# Substitutions in a nanobody modelled against 7,8-dihydroneopterin aldolase

The target is 7,8-dihydroneopterin aldolase from Chromatiales: MTDADQPLAPPLPTTLPTDRILVQGLEFETIIGILPAERETPQPLRVDLVLEVESFRRAVISEHIDQTVDYAAVSRRVMEIAREGRFQLVETLAERCCQALLAEFPVRRVTMRALKPHALAEAAGVGVEITREVATGEGA

The starting nanobody, numbered sequentially rather than by an antibody scheme, is: DVQLQESGGGLVQAGGSLRLSCAASGSTSSIYTMGWWRQAPGKEREFVARIDSSGTTYLADSVKGRFTISIDSAENTLALQMNRLKPEDTAVYYCFATNPDVYWGQGTQVTVSS

This is the structural model for those sequences.
Amino acid sequence: MTDADQPLAPPLPTTLPTDRILVQGLEFETIIGILPAERETPQPLRVDLVLEVESFRRAVISEHIDQTVDYAAVSRRVMEIAREGRFQLVETLAERCCQALLAEFPVRRVTMRALKPHALAEAAGVGVEITREVATGEGA
Amino acid sequence: DVQLQESGGGLVQAGGSLRLSCAASGSTSSIYTMGWWRQAPGKEREFVARIDSSGTTYLADSVKGRFTISIDSAENTLALQMNRLKPEDTAVYYCFATNPDVYWGQGTQVTVSS
């Protein structure tokens, strides 16, 4: 019997419980950027992810790892997407990663920050942060 | 671009089986992952299963042991074998493919009567 009615789009309550998986400081070299040197030479990209999931409750009650999202698999997918895409814009890289993660993993919302830590000498990093989520009650 | 077409949905009694298919056409050589999501009326969409280009699969806990995902030897055709169906499996099932662009099918209805 499933009485859970998570229907079309009530506003999120201010106290809505959300459980999140974090990947902080994922750093790897990749081709990213529009400058001639950037097209030929890999540079570091630092990625932070926040993955909103339905709930950890069953994993906590059962102590079973299979009740949660595998953050190592998520991290590998991000690095694979970046490596294959050789993107010009960090915006494009971030968008493609978020859409792939939302499609491939049981997550409801992805926040991704992607920074080039060496692209501007005066800054610790420059880049983007985006948030994407599955649509409620509507098809893609 | 990739186009996806689902088929195989329908009405089945609880405990029964259905096999869904998803045919991919277009620029399919670049696909990394294919899989299924489902959505029941008034509910959030739910991940069901995926298979990547190496053949590695992942299934949601709610369907593990009952559903099997595979790619047909005829290439570009994804299958979801659904056994021991429950009324809770009633939903529209959507095929997806990624590269890292995401492509979706139009959906096929599965209804499991008790």

All structures and changes in binding described here are computational predictions, unconfirmed by measurement.

## Tyrosine in place of Phe96

The first candidate adds a hydroxyl to the binder's Phe96, in CDR3. The starting design, the initial incumbent, has no reliable docking position, so this residue has no known partners. With tyrosine, the complex is predicted to form less readily. The candidate also lacks a reliable position, leaving no contacts to explain the decline.

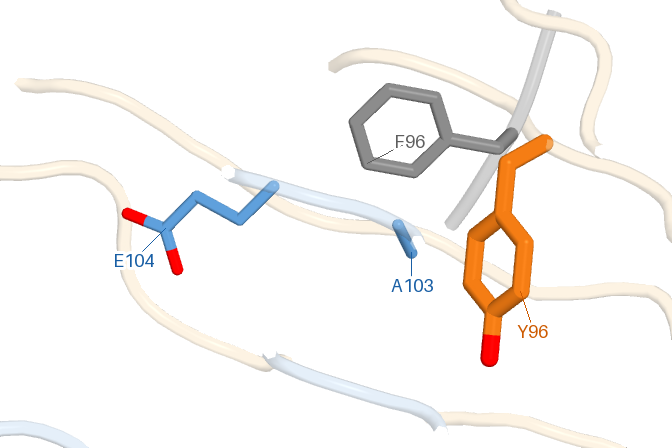
Tyrosine in place of Phe96 near the target's Ala103 and Glu104, with the old side chain gray, the new one orange and target residues blue. Here and below, any dashes link polar atoms that lie close in one sampled model; the text follows the consensus of the predictions, so the two can differ.

## Proline in place of Asp101

The binder's Asp101, also in CDR3 and without assignable contacts, becomes proline. This variant is expected to bind less tightly than the incumbent. Proline removes a charge and constrains the backbone, but with neither design securely placed, the cause remains open.

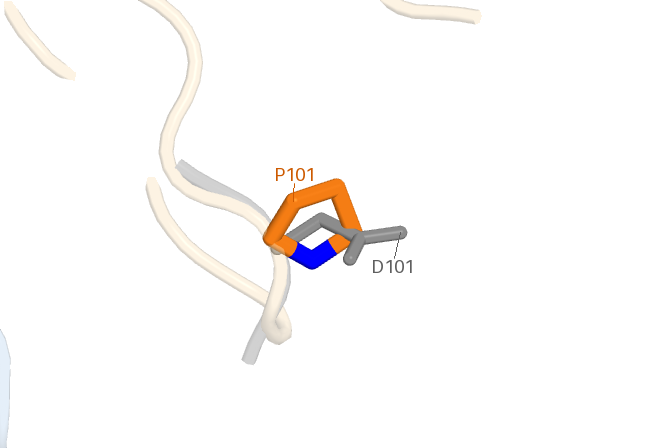
Proline in place of Asp101, with the old binder laid onto the new pose and no target residue close enough to draw.

## Valine, tyrosine and isoleucine in place of Tyr32, Asp101 and Val102

This candidate alters the binder's Tyr32 in CDR1 together with Asp101 and Val102 in CDR3, none of which has established partners. Predicted binding gets worse. The arrangement stays uncertain, and no single substitution can be blamed.

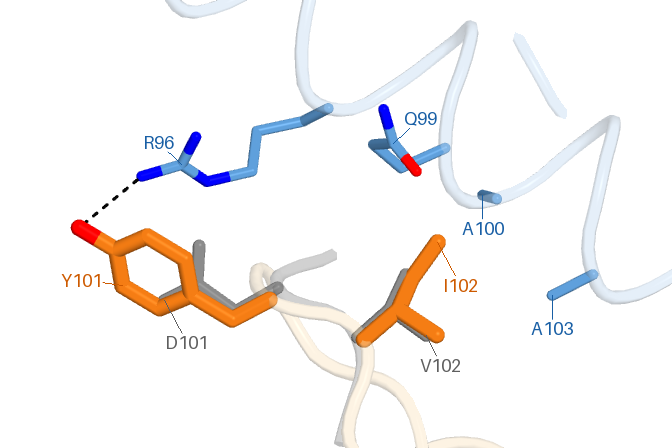
Isoleucine in place of Val102 and tyrosine in place of Asp101, with the target's Arg96, Gln99, Ala100 and Ala103.

## Asparagine in place of Arg50

In CDR2, the binder's Arg50, likewise without defined contacts, gives way to a shorter, neutral amide. The substitution hinders modelled binding. Lost reach or charge might matter, although no dependable structure supports either explanation.

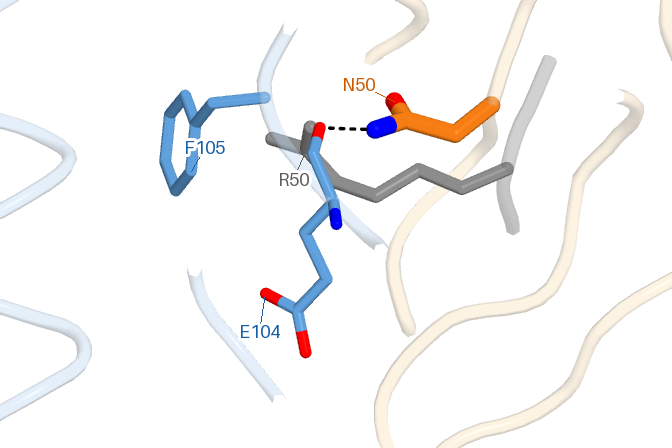
Asparagine in place of Arg50, with the target's Glu104 and Phe105.

## Serine in place of Tyr32

Serine keeps a hydroxyl at the binder's position 32 but removes the ring of Tyr32, whose partners are unknown. Binding is predicted to improve, and this candidate becomes the incumbent. A credible complex now emerges, with Ser32 hydrogen-bonded to the target's helical Arg77. The small side chain may allow an approach that the ring obstructs.

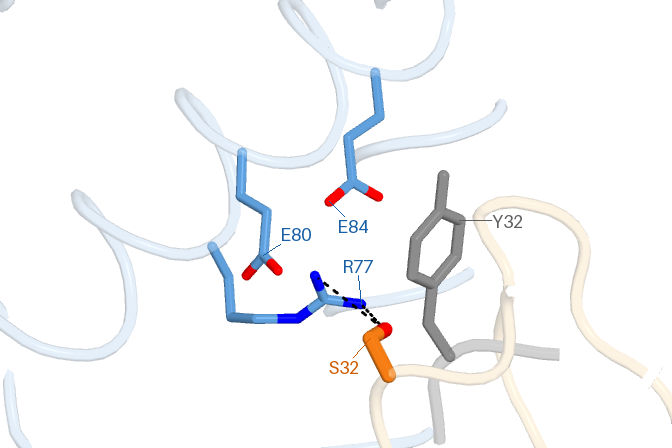
Serine in place of Tyr32, with the target's Arg77, Glu80 and Glu84.

## Glycine in place of Asp101

In the new incumbent, Asp101 lies against the target's Arg96 and forms a salt bridge with it. With glycine there, the complex is expected to form less readily. Gly101 makes no lasting contact, and the binder's Thr98 loses its hydrogen bond to the target's Arg77. Leaving Arg96 without an acidic partner is a likely cost.

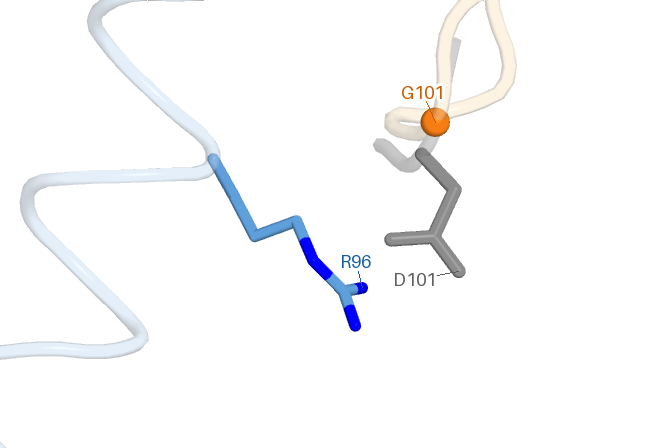
Glycine in place of Asp101, with the target's Arg96.

## Aspartate in place of Thr98

The binder's Thr98, in CDR3, hydrogen-bonds to the target's Arg77 and Glu104 and rests against the latter. The aspartate variant is predicted to bind far less tightly than the incumbent. It has no trustworthy placement. With the loop otherwise unchanged, an extra negative charge near Glu104 may be difficult to accommodate.

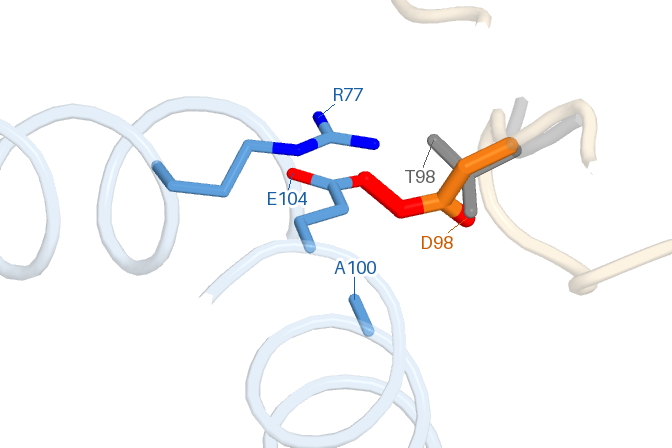
Aspartate in place of Thr98, with the target's Arg77, Ala100 and Glu104.

## Valine in place of Thr33

The binder's Thr33, in CDR1, sits against the target's Glu104, and valine exchanges its hydroxyl for a methyl group. Modelled binding gets better, making this the incumbent. Val33 keeps the same contact, while the binder's Thr98 loses its hydrogen bond to the target's Arg77. The contacts do not explain the gain, though a nonpolar group may better suit the glutamate's aliphatic portion.

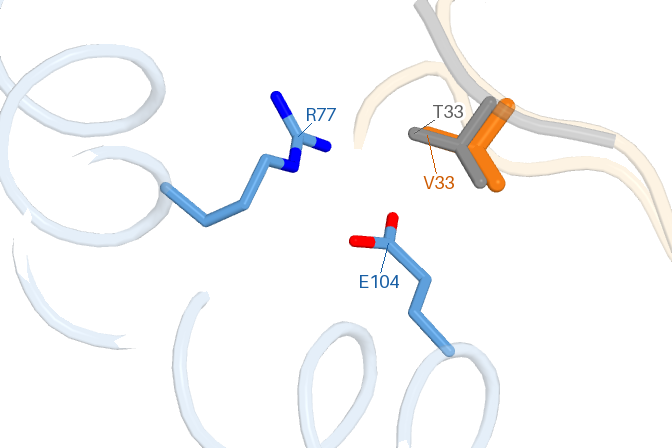
Valine in place of Thr33, with the target's Arg77 and Glu104.

## Aspartate in place of Thr98, alongside Val33

The binder's Thr98 now touches only the target's Glu104, through packing and a hydrogen bond. In this background, aspartate is predicted to hinder binding severely. The complex again becomes ill-defined, perhaps because a hydrogen-bond donor turns into a like charge while the binder's acidic Asp101 remains in the same loop.

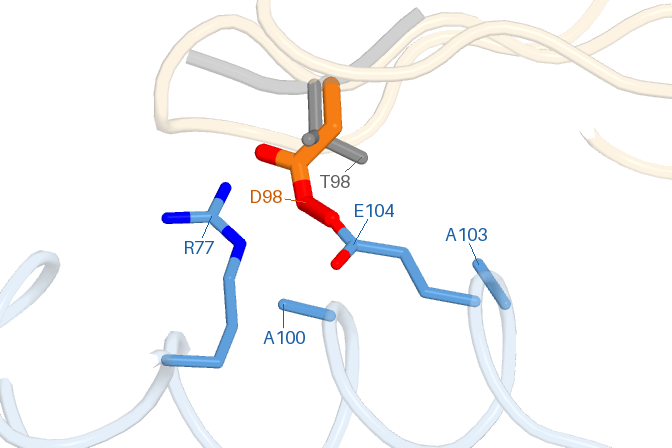
Aspartate in place of Thr98, with the target's Arg77, Ala100, Ala103 and Glu104.

## Methionine, glycine and threonine in place of Phe96, Asp101 and Val102

The binder's Phe96 lies against the target's Ala103 and Glu104, Asp101 pairs with the target's Arg96, and Val102 meets the target's Gln99 and Ala103. Replacing all three is expected to compromise binding greatly. No convincing complex remains. Disturbed nonpolar packing may compound the missing salt bridge, but the contributions cannot be separated.

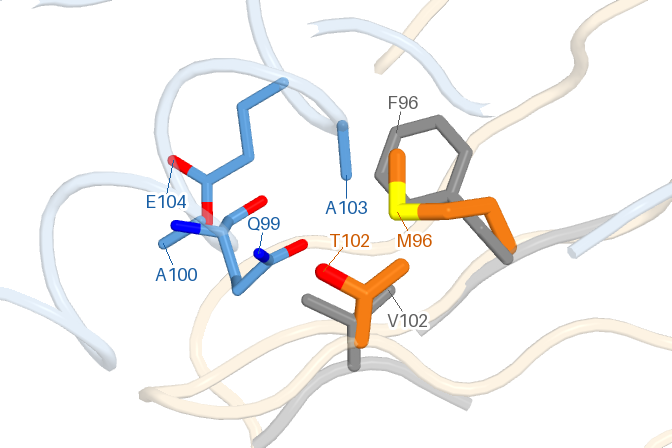
Threonine in place of Val102 and methionine in place of Phe96, laid onto the earlier pose beside the target's Gln99, Ala100, Ala103 and Glu104.

## Valine, aspartate and isoleucine in place of Thr98, Asn99 and Val102

Of these CDR3 residues, Thr98 hydrogen-bonds to the target's Glu104, Asn99 has no persistent partner, and Val102 touches the target's Gln99 and Ala103. After all three substitutions, the complex is predicted to form far less readily. Its geometry becomes uncertain, and the lost hydroxyl, added charge and extra bulk are all possible causes.

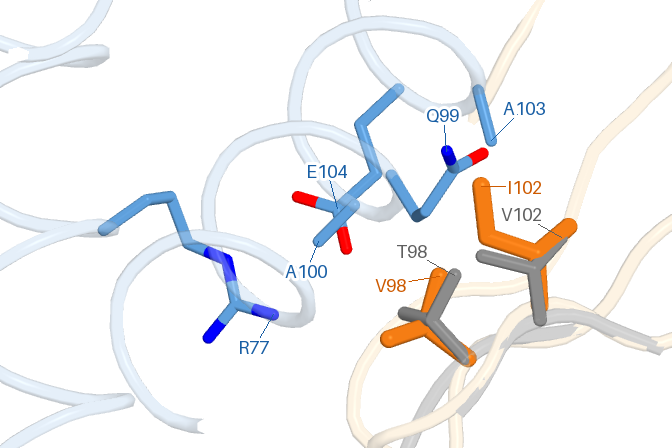
Isoleucine in place of Val102 and valine in place of Thr98, laid onto the earlier pose beside the target's Arg77, Gln99, Ala103 and Glu104.

## Glycine in place of Asp101, alongside Val33

The incumbent's Asp101 still forms its salt bridge with the target's Arg96. The glycine variant is computed to bind less tightly. Gly101 has no stable contact, and hydrogen bonds disappear between the binder's Ser32 and the target's Arg77, and between the binder's Tyr58 and the backbone of the target's Asp66. An acid paired with Arg96 may therefore steady the wider interface.

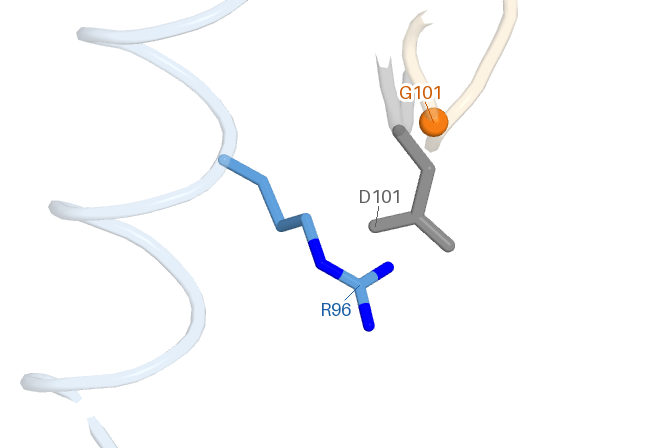
Glycine in place of Asp101 in the Val33 background, with the target's Arg96.

## Arginine in place of Asp101

Arginine reverses the charge of the binder residue that pairs with the target's Arg96. Predicted binding gets much worse. The nanobody no longer docks reliably, plausibly because attraction to Arg96 turns into repulsion.

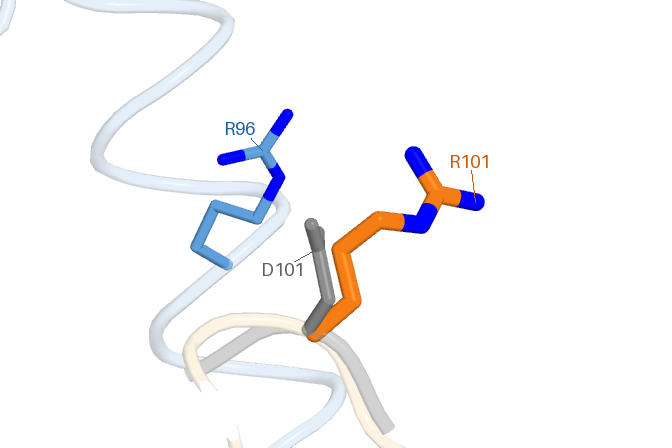
Arginine in place of Asp101, laid onto the earlier pose beside the target's Arg96.

## Methionine in place of Tyr58

The binder's Tyr58, in CDR2, hydrogen-bonds to the backbone of the target's Asp66 and rests on its Pro106. Methionine is roughly neutral for predicted binding, and the incumbent stays. Met58 lies against the target's Phe105 and Pro106, so broader nonpolar contact may offset the lost hydrogen bond.

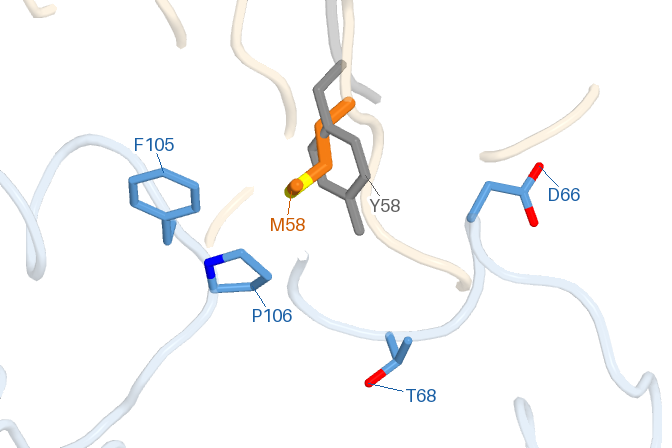
Methionine in place of Tyr58, with the target's Asp66, Thr68, Phe105 and Pro106.

## Phenylalanine, threonine and glycine in place of Ser32, Val33 and Asp101

The binder's Ser32, Val33 and Asp101 engage the target's Arg77, Glu104 and Arg96, respectively. With all three replaced, binding is expected to be heavily compromised. No dependable pose survives. Threonine and glycine have each compared unfavorably at their positions, and a ring at position 32 may crowd Arg77, although its effect is not isolated.

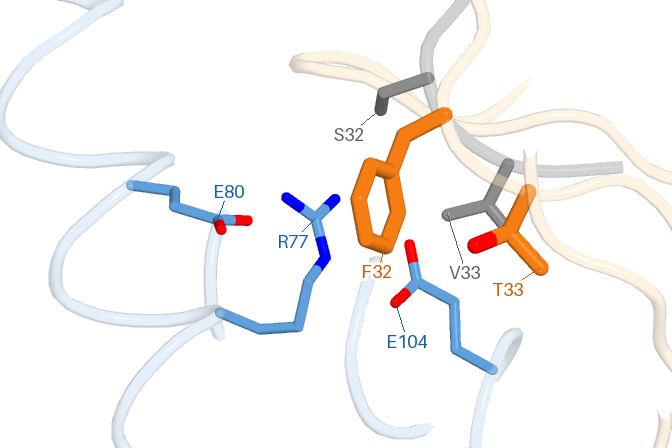
Phenylalanine in place of Ser32 and threonine in place of Val33, with the target's Arg77, Glu80 and Glu104.

## Phenylalanine in place of Arg50

The binder's Arg50 hydrogen-bonds to the backbone of the target's Glu104 and lies along Glu104 and Phe105. With phenylalanine, the modelled complex forms far less readily. It lacks a settled orientation. Since asparagine also fares poorly, the site probably needs arginine's combination of length and hydrogen-bond donation.

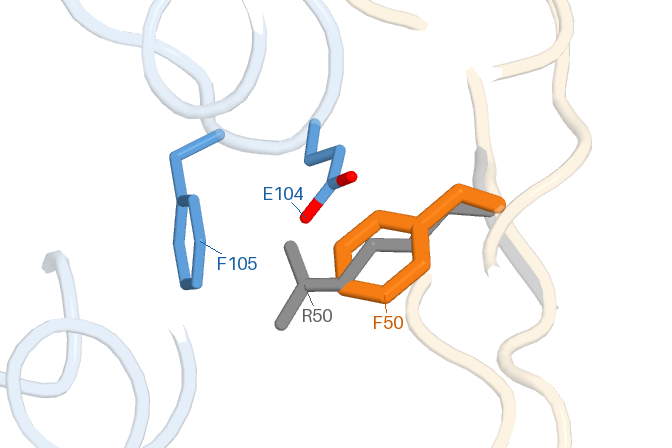
Phenylalanine in place of Arg50, laid onto the earlier pose beside the target's Glu104 and Phe105.

## Isoleucine in place of Val102

Isoleucine adds a single carbon to the binder's Val102, which fits against the target's Gln99 and Ala103. This variant is predicted to bind far less tightly than the incumbent. Its placement is unreliable, suggesting little spare room against the helix. This substitution alone could account for the decline of the candidate that combines it with Val98 and Asp99.

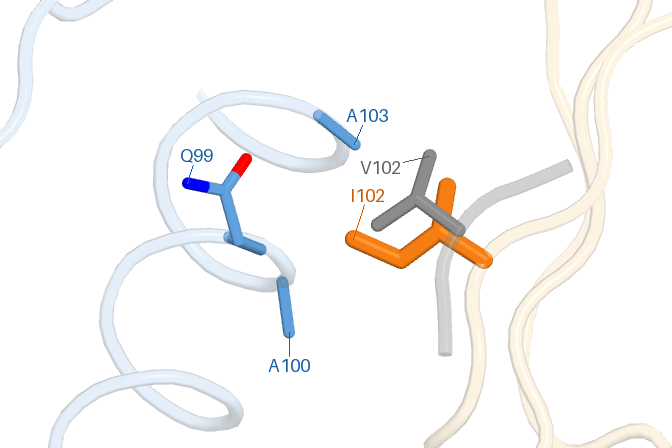
Isoleucine in place of Val102, with the target's Gln99, Ala100 and Ala103.

## Aspartate, asparagine and glycine in place of Thr98, Pro100 and Asp101

In the incumbent's CDR3, Thr98 hydrogen-bonds to the target's Glu104, Pro100 rests on the target's Ile81 and Arg96, and Asp101 pairs with that arginine. With the three substitutions together, predicted binding gets better, and the candidate becomes the incumbent.

Asp98 forms salt bridges with the target's Arg77 and Arg96, while still lying against the like-charged Glu104. Asn100 only grazes the target's Glu84 and Arg96, Gly101 scarcely reaches Arg96, and the binder's Val102 loses contact with the target's Gln99. Both Asp98 and Gly101 are unfavorable alone, so the gain belongs to the combination. Plausibly, the loop's negative charge moves to a position that serves both arginines, helped by a more flexible backbone. Asn100 is never tested separately.

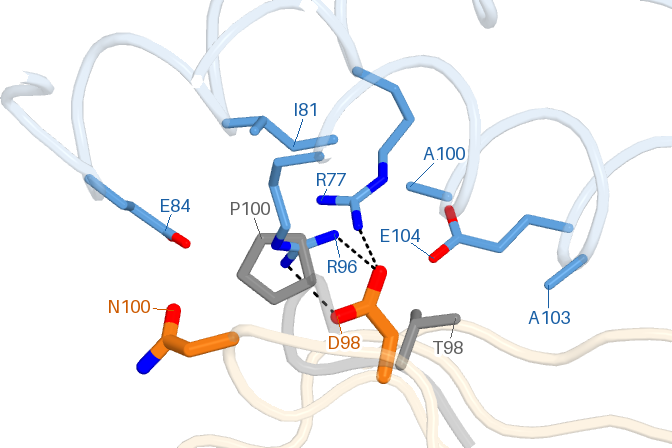
Aspartate in place of Thr98 and asparagine in place of Pro100, with the target's Arg77, Ile81, Glu84, Arg96 and Glu104.

## What the predictions favor

The best design carries Ser32, Val33, Asp98, Asn100 and Gly101. It is predicted to bind far better than the starting nanobody, although its interface is modelled with only moderate confidence.

Its sequence is: DVQLQESGGGLVQAGGSLRLSCAASGSTSSISVMGWWRQAPGKEREFVARIDSSGTTYLADSVKGRFTISIDSAENTLALQMNRLKPEDTAVYYCFADNNGVYWGQGTQVTVSS

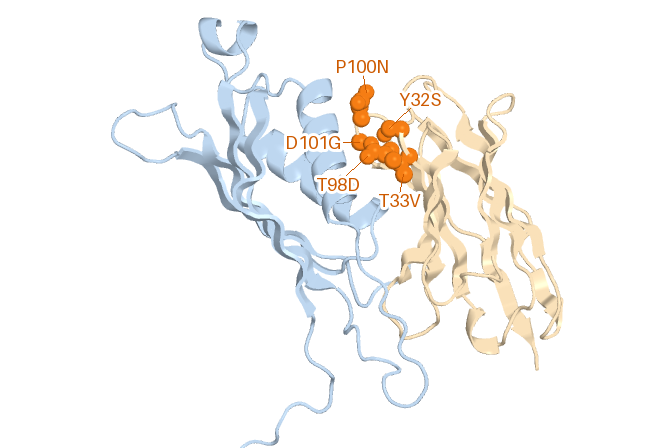
The final complex, with the target pale blue, the binder pale orange and side chains that differ from the start as orange spheres.

Against the target's Arg77 and Arg96, the predictions favor a small hydrogen-bonding residue at binder position 32 and an acid in CDR3. That acid serves at position 101 or, in the best design, at 98 accompanied by Asn100 and Gly101.

Around the target's Ala103 and Glu104, they favor closely fitted nonpolar side chains at Val33, Phe96 and Val102, with Arg50 reaching the Glu104 backbone. Position 58 accepts tyrosine or methionine against the target's Pro106. The binder's framework, never varied here, also contributes: Trp37 and Trp104 meet the target's Ala103, Phe47 covers its Glu104 to Pro106, and Arg45 hydrogen-bonds through backbone to its Arg108.

The predictions discourage bulk at binder positions 32 and 102, replacement of Arg50, positive charge at 101, and either removing Asp101 or adding Asp98 without the accompanying changes to the loop.